# Reading a Helical Interface on RecX, Mutation by Mutation

The surface that the binder covers is built mostly from helices of the target, with one short loop among them. Exposed aromatic rings sit there among many lysines and arginines, and a few glutamates break up the positive charge. The target is the regulatory protein RecX from *Acidiluteibacter ferrifornacis*, shown here as a sequence that may be only one domain of it. RecX proteins are best known for regulating the recombinase RecA.

The binder is a 64-residue miniprotein. Every structure and every verdict below is a computed prediction of how the interface looks, not a laboratory result.

Target sequence: MPILISISVNLSKVTITHSMNHFQNPLTLEKVLDKAQKFCLYRERSEVEMERKMKEWGADQKIIDKVLDDLIDSKFVSNKRFSMAYARGKFNVKGWGRIKIRQGLKFHKISDSLILEAFEQIKLEDYKKTLEKVIVKKMPESLKELDKNEQFELKGKLYRTAAQKGYESALIIEILDELFKE

Starting binder sequence: MKSLKELLEEAKEKYDDDDQKTFELLKKVGKANGYSDKEIIDIFLEGFEDTEAADKFIEKLIFQ

In the starting model, the binder's helices 3 and 4 did most of the work. I41, L45, I58 and L61 of the binder packed against the target's Y42, and I58 also reached the target's F39. I62 and F63 extended this greasy strip toward the target's K35, K38, F39 and W57. Two binder acids, D55 and E59, faced target bases.

Each trial changed the parent sequence, meaning the best design so far. A mutation was carried forward only if its trial beat that parent. The mutations come first each time, so there is room to guess.

## Helix 4 and its neighbors

Trial 1 was E59L, on the binder's helix 4. E59 packed on the target's F39 and K53 and formed a salt bridge with K53, although the target's E56, a like charge, was close. The mutant was a poorer predicted binder, so the parent sequence stayed as it was. The binder could not be placed reliably, leaving no new contacts to read. Leucine has no charge to pair with K53, which may be the reason.

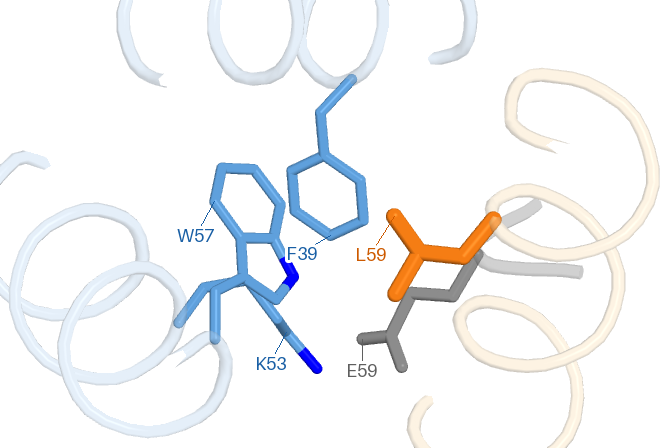
Close-up of E59L, with the old side chain in gray, the new one in orange and the target's F39, K53 and W57 in blue. Each close-up shows one of several predicted models, with close polar atoms joined by dashes; some don't hold up in repeat predictions, and the text doesn't count them.

Trial 2 joined F48W + D55A. The binder's F48, in the loop after helix 3, only grazed the target's K94. D55, on helix 4, packed on the target's F39 and made salt bridges with R43 and R45, with the target's E49 nearby as a like charge. Together the mutations were predicted to destabilize the complex, and the parent was kept. No trustworthy pose came back. Alanine cannot form D55's salt bridges, a plausible cause, but the pair does not separate the two effects.

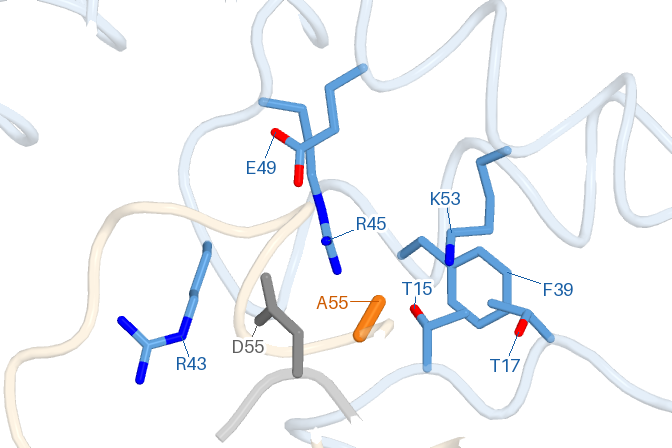
Close-up of D55A, with the target's T15, T17, F39, R43, R45, E49 and K53.

Trial 3 was I41V + E59W. The binder's I41, on helix 3, packed on the target's Y42, while E59 held its salt bridge with K53. The combination was computed to be unfavorable, and neither mutation was kept. The model gave no dependable position for the new side chains. Tryptophan is as uncharged as leucine, so a lost pairing with K53 may again have mattered, though I41V could have contributed.

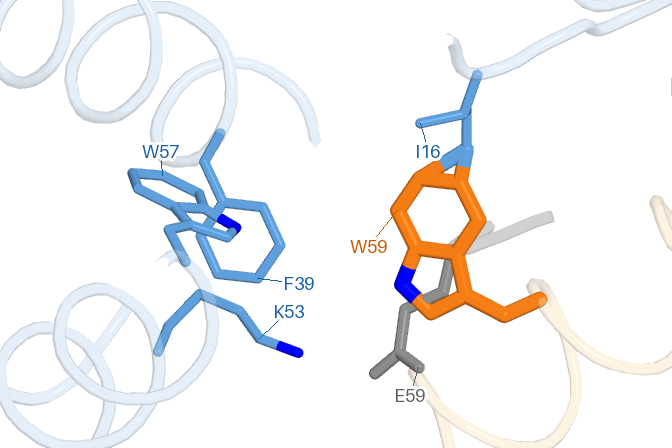
Close-up of E59W, with the target's I16, F39, K53 and W57.

Trial 4 was I58V + F63L, two trims on the binder's helix 4. I58 packed on the target's F39 and Y42, and F63 lay against K35 and W57. This double mutant was a poorer predicted binder than the parent, which went forward unchanged. Its contacts could not be resolved. Both new side chains are smaller than the old ones, so the greasy strip may have been left underfilled.

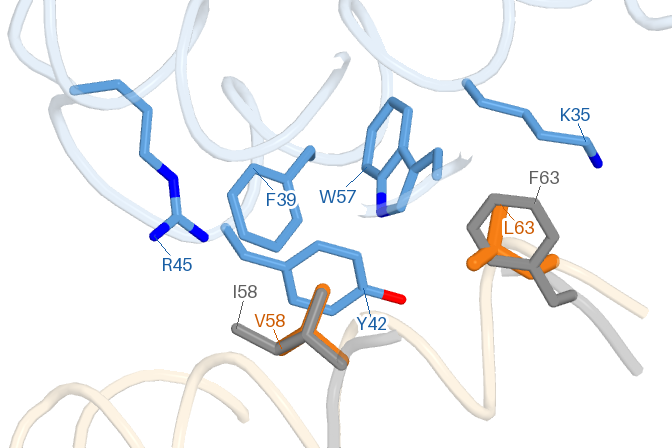
Close-up of F63L + I58V laid onto the earlier design's pose, with the target's K35, F39, Y42, R45 and W57.

Trial 5 was E59N + L61Y. E59 paired with the target's K53, and the binder's L61 packed on the target's Y42. The parent survived this trial too: the pair was predicted to destabilize the complex. Where the new residues would sit remained unclear. Asparagine is polar but neutral, so polarity alone may not replace the charge of E59, although L61Y clouds that reading.

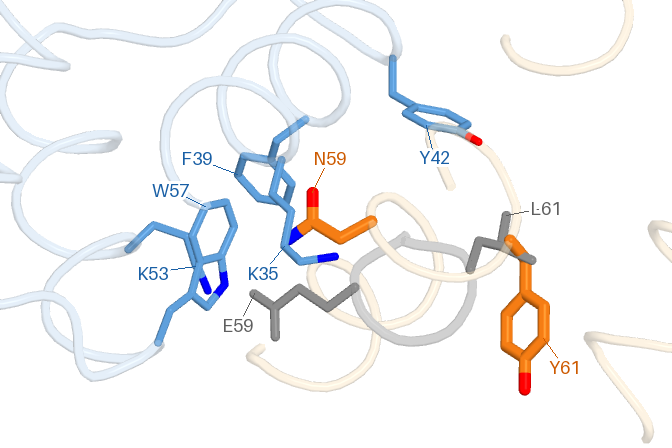
Close-up of E59N + L61Y laid onto the earlier design's pose, with the target's K35, F39, Y42, K53 and W57.

Trial 6 was I58L + I62W. I58 touched the target's F39 and Y42. I62 packed on the target's K35, K38 and F39, and its backbone hydrogen-bonded to K35. The change was computed to be unfavorable, and the parent stayed. The interface was too uncertain to list contacts. Tryptophan is much larger than isoleucine and may have crowded the site, but I58L changed at the same time.

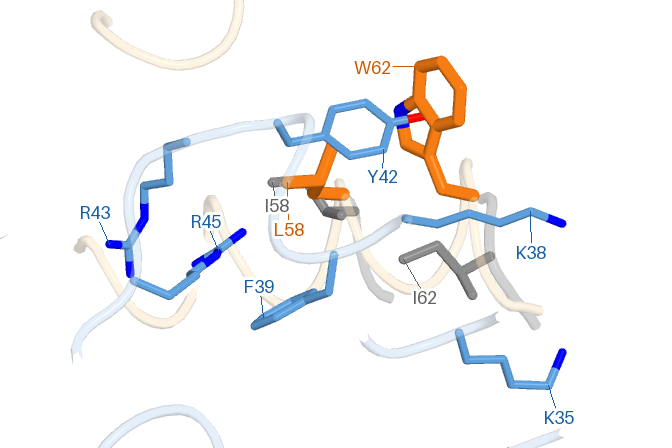
Close-up of I62W + I58L laid onto the earlier design's pose, with the target's K35, K38, F39, Y42, R43 and R45.

Trial 7 was I58F alone, again at the binder residue that packed on the target's F39 and Y42. It was a poorer predicted binder, and I58 remained in the parent. No firm pose emerged. Phenylalanine is greasy too, so hydrophobicity was not what changed; its greater size may have been harder to fit.

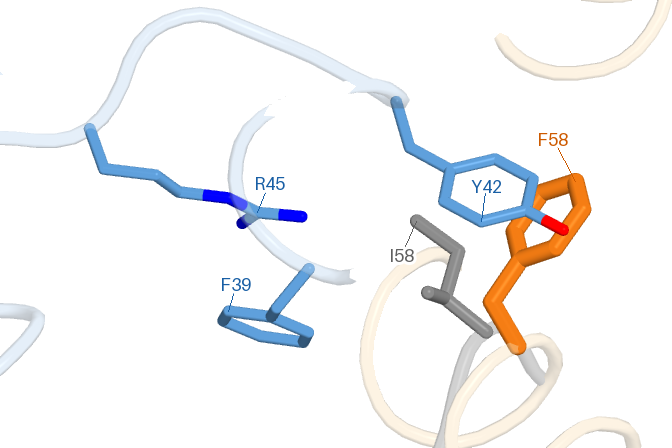
Close-up of I58F laid onto the earlier design's pose, with the target's F39, Y42 and R45.

Trial 8 was D42I + E59Y. The binder's D42, on helix 3, had no steady contact with the target, whereas E59 had its salt bridge with K53. The two together were predicted to destabilize the complex, so neither was adopted. The model again could not settle the binder. Tyrosine lacks the negative charge that K53 had faced, a likely factor, though D42I cannot be excluded.

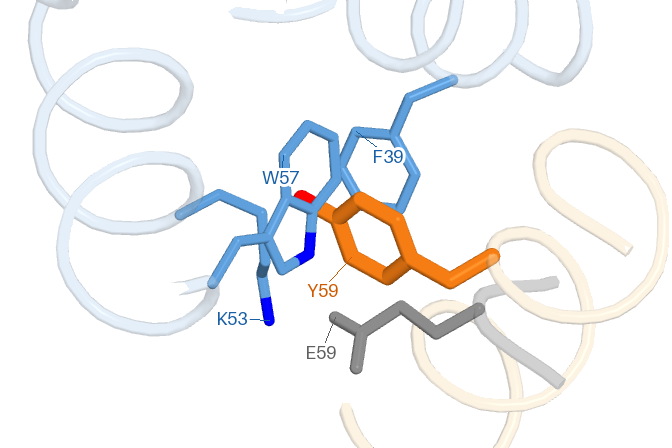
Close-up of E59Y laid onto the earlier design's pose, with the target's F39, K53 and W57.

Trial 9 was D55Q + L61F. D55 paired with the target's R43 and R45 and packed on F39, and L61 packed on the target's Y42. Computation found the pair unfavorable, and the parent was retained. New contacts could not be assigned. Glutamine is close to an acid in character but carries no charge, so weaker attraction to the two arginines is one possible reason, with L61F as another.

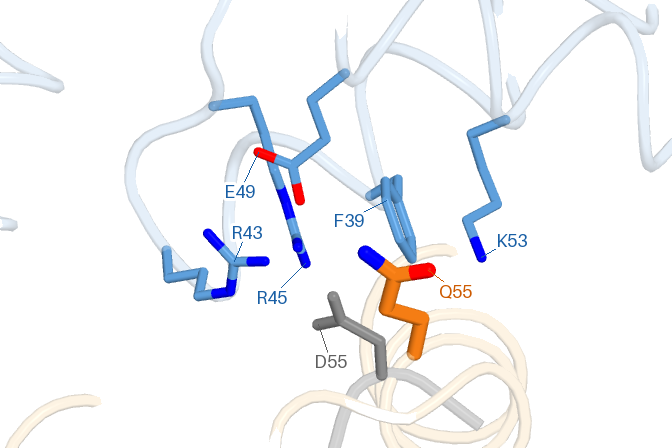
Close-up of D55Q laid onto the earlier design's pose, with the target's F39, R43, R45, E49 and K53.

## The loop before helix 4

Trial 10 was T51S, in the loop that leads into the binder's helix 4. T51 came only just within reach of the target's R43. The mutant was a better predicted binder, and S51 entered the parent sequence. Serine made the same marginal contact with R43, while the binder as a whole shifted its pose. These contacts do not explain the gain.

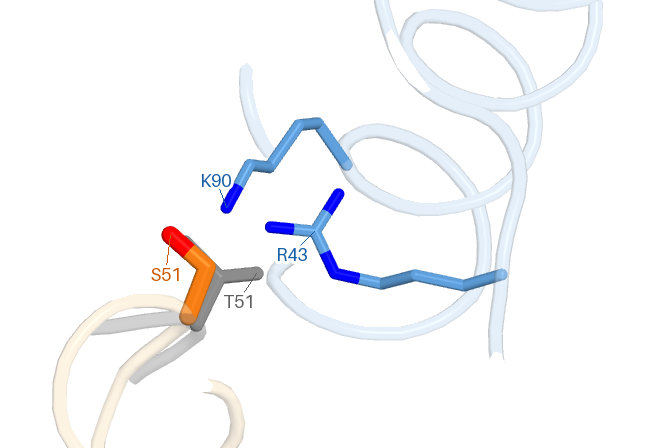
Close-up of T51S, with the target's R43 and K90.

## Helix 4 and the end of helix 3

Trial 11 was E59K. In the new parent, E59 still packed on the target's F39 and K53 and still formed the salt bridge with K53. Lysine there was predicted to destabilize the complex strongly, and E59 stayed. No reliable contacts could be drawn. The likely reason is repulsion, since the mutation set a positive charge where the target already had one.

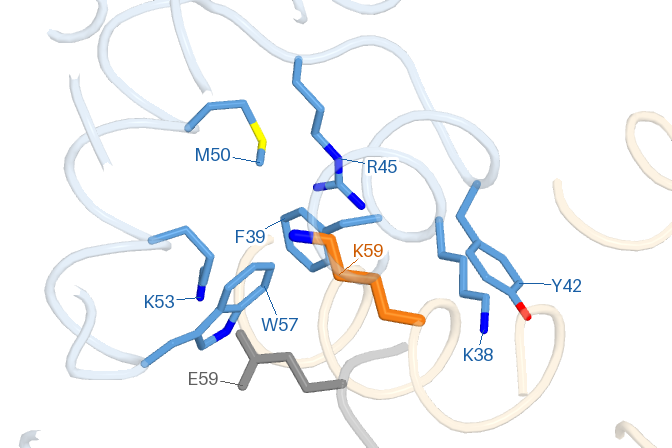
Close-up of E59K laid onto the earlier design's pose, with the target's K38, F39, Y42, R45, M50, K53 and W57.

Trial 12 was E46F + I62Y. The binder's E46, near the end of helix 3, packed on the target's V93. In this parent, I62 packed on the target's K35, K38, F39 and W57. The double mutant was a far poorer predicted binder, and the parent was unchanged. Its binding mode was left undefined. Both new residues are bulky aromatics and may not have fitted, but the trial cannot say which did the harm.

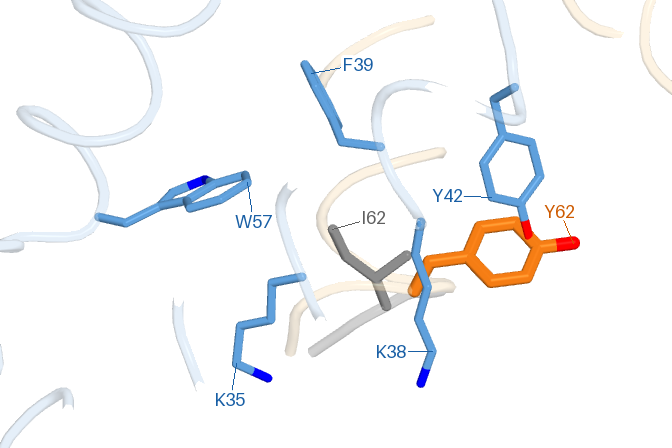
Close-up of I62Y laid onto the earlier design's pose, with the target's K35, K38, F39, Y42 and W57.

Trial 13 was L45V + E46D. The binder's L45 packed on the target's Y42, and E46 beside it packed on V93. This pair was computed to be strongly unfavorable, and both original residues were kept. There was no settled pose to inspect. Each new side chain is shorter than the old one, so lost reach may be involved, without showing which change mattered.

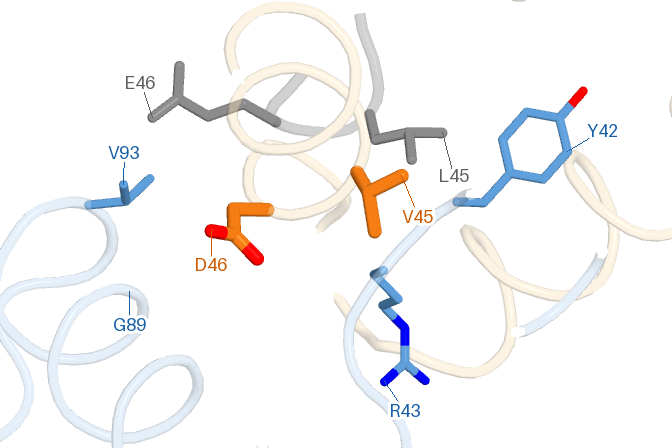
Close-up of L45V + E46D, with the target's Y42, R43, G89 and V93.

## The turn from helix 3 into helix 4

Trial 14 was E46D + F48Y. E46 packed on the target's V93, and F48, in the following loop, only brushed K94. The pair was predicted to stabilize the complex by a large margin, and both mutations joined the parent. Y48 now packed on V93, while D46 had no steady target contact. Elsewhere, the binder's D19 and E49 gained salt bridges with the target's K94 and R88, D50 packed on G89, and L61 lost its contact with Y42. The added pairs of opposite charge may account for part of the gain. E46D had also been in trial 13, so its effect seems to depend on what accompanies it.

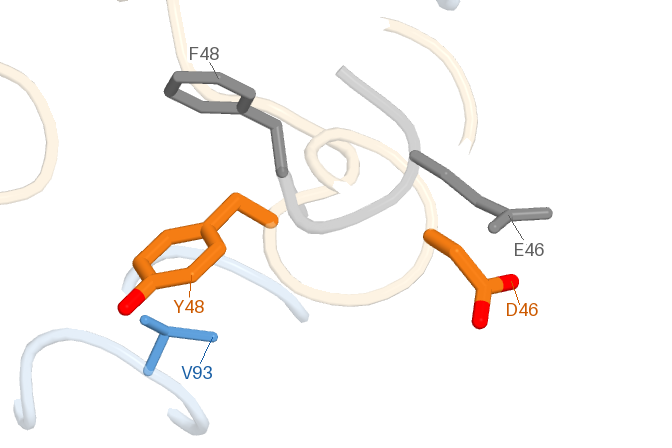
Close-up of F48Y + E46D, with the old binder laid onto the new pose and the target's V93 drawn.

Trial 15 was L45N + D50Q. L45 packed on the target's Y42. D50, in the loop, packed on the target's G89 and K90 and made a salt bridge with K90. The double mutant was a better predicted binder, and it became the new parent. The side chain of N45 hydrogen-bonded to the backbone of Y42. Q50 hydrogen-bonded to R43 and to the backbone of E44, packed on F82, A85 and Y86, and used its own backbone to hydrogen-bond to K90. The binder's E49 also packed on G89. New polar contacts probably outweighed the lost salt bridge, but the two mutations were not tested apart.

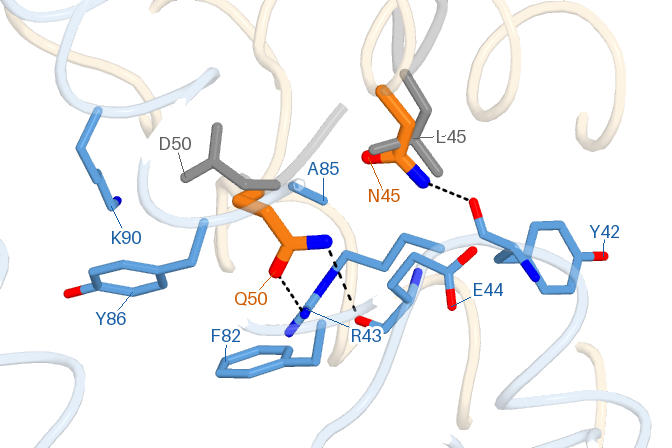
Close-up of D50Q + L45N, with the target's Y42, R43, E44, F82, A85, Y86 and K90.

## The final complex

The product of trial 15 was the best design overall, and it was computed to be far more favorable than the start. It carried L45N, E46D, F48Y, D50Q and T51S.

Final binder sequence: MKSLKELLEEAKEKYDDDDQKTFELLKKVGKANGYSDKEIIDIFNDGYEQSEAADKFIEKLIFQ

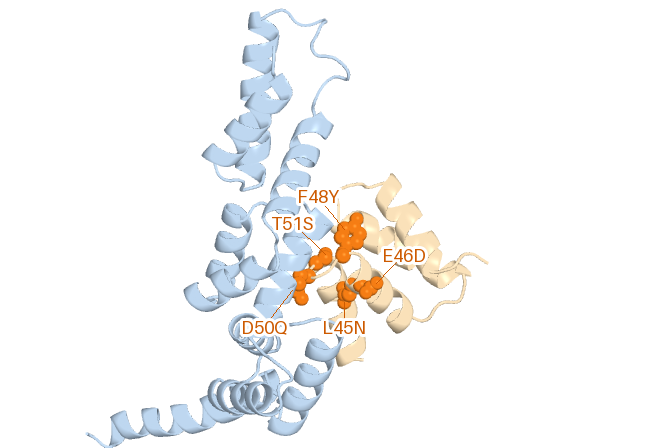
The whole final complex, with the target in pale blue, the binder in pale orange and the side chains that differ from the start as orange spheres.

## What this target wants from a binder

The predictions favor acids on the binder opposite the target's bases. Position 59 is the clearest case: leucine and lysine each failed alone, lysine by a large margin, and tryptophan, asparagine and tyrosine failed in pairs. A glutamate facing K53 is the safest choice there, and a positive charge is the one to avoid. Aspartate at 55, facing R43 and R45, also looks worth keeping, though alanine and glutamine were tried only alongside other changes. In the final model, the binder's D16, D19 and E49 likewise paired with the target's K137, K94 and R88.

Against F39 and Y42, the predictions favor isoleucine at 58. Phenylalanine failed there alone, and valine and leucine failed in company. I62 and F63 are best treated with the same care, since their replacements also failed, but only in pairs. Position 61 is less certain: aromatic residues there came in losing pairs, yet the best designs did without its contact with Y42.

The turn between helices 3 and 4 favors compact or polar side chains that can meet the target's backbone and charged residues. Serine at 51 helped alone, for reasons the contacts leave open. Asparagine at 45 and glutamine at 50 helped together, as did aspartate at 46 and tyrosine at 48, so each pair is best carried over whole. Valine at 45 and phenylalanine at 46 are poor bets, although neither was tested by itself.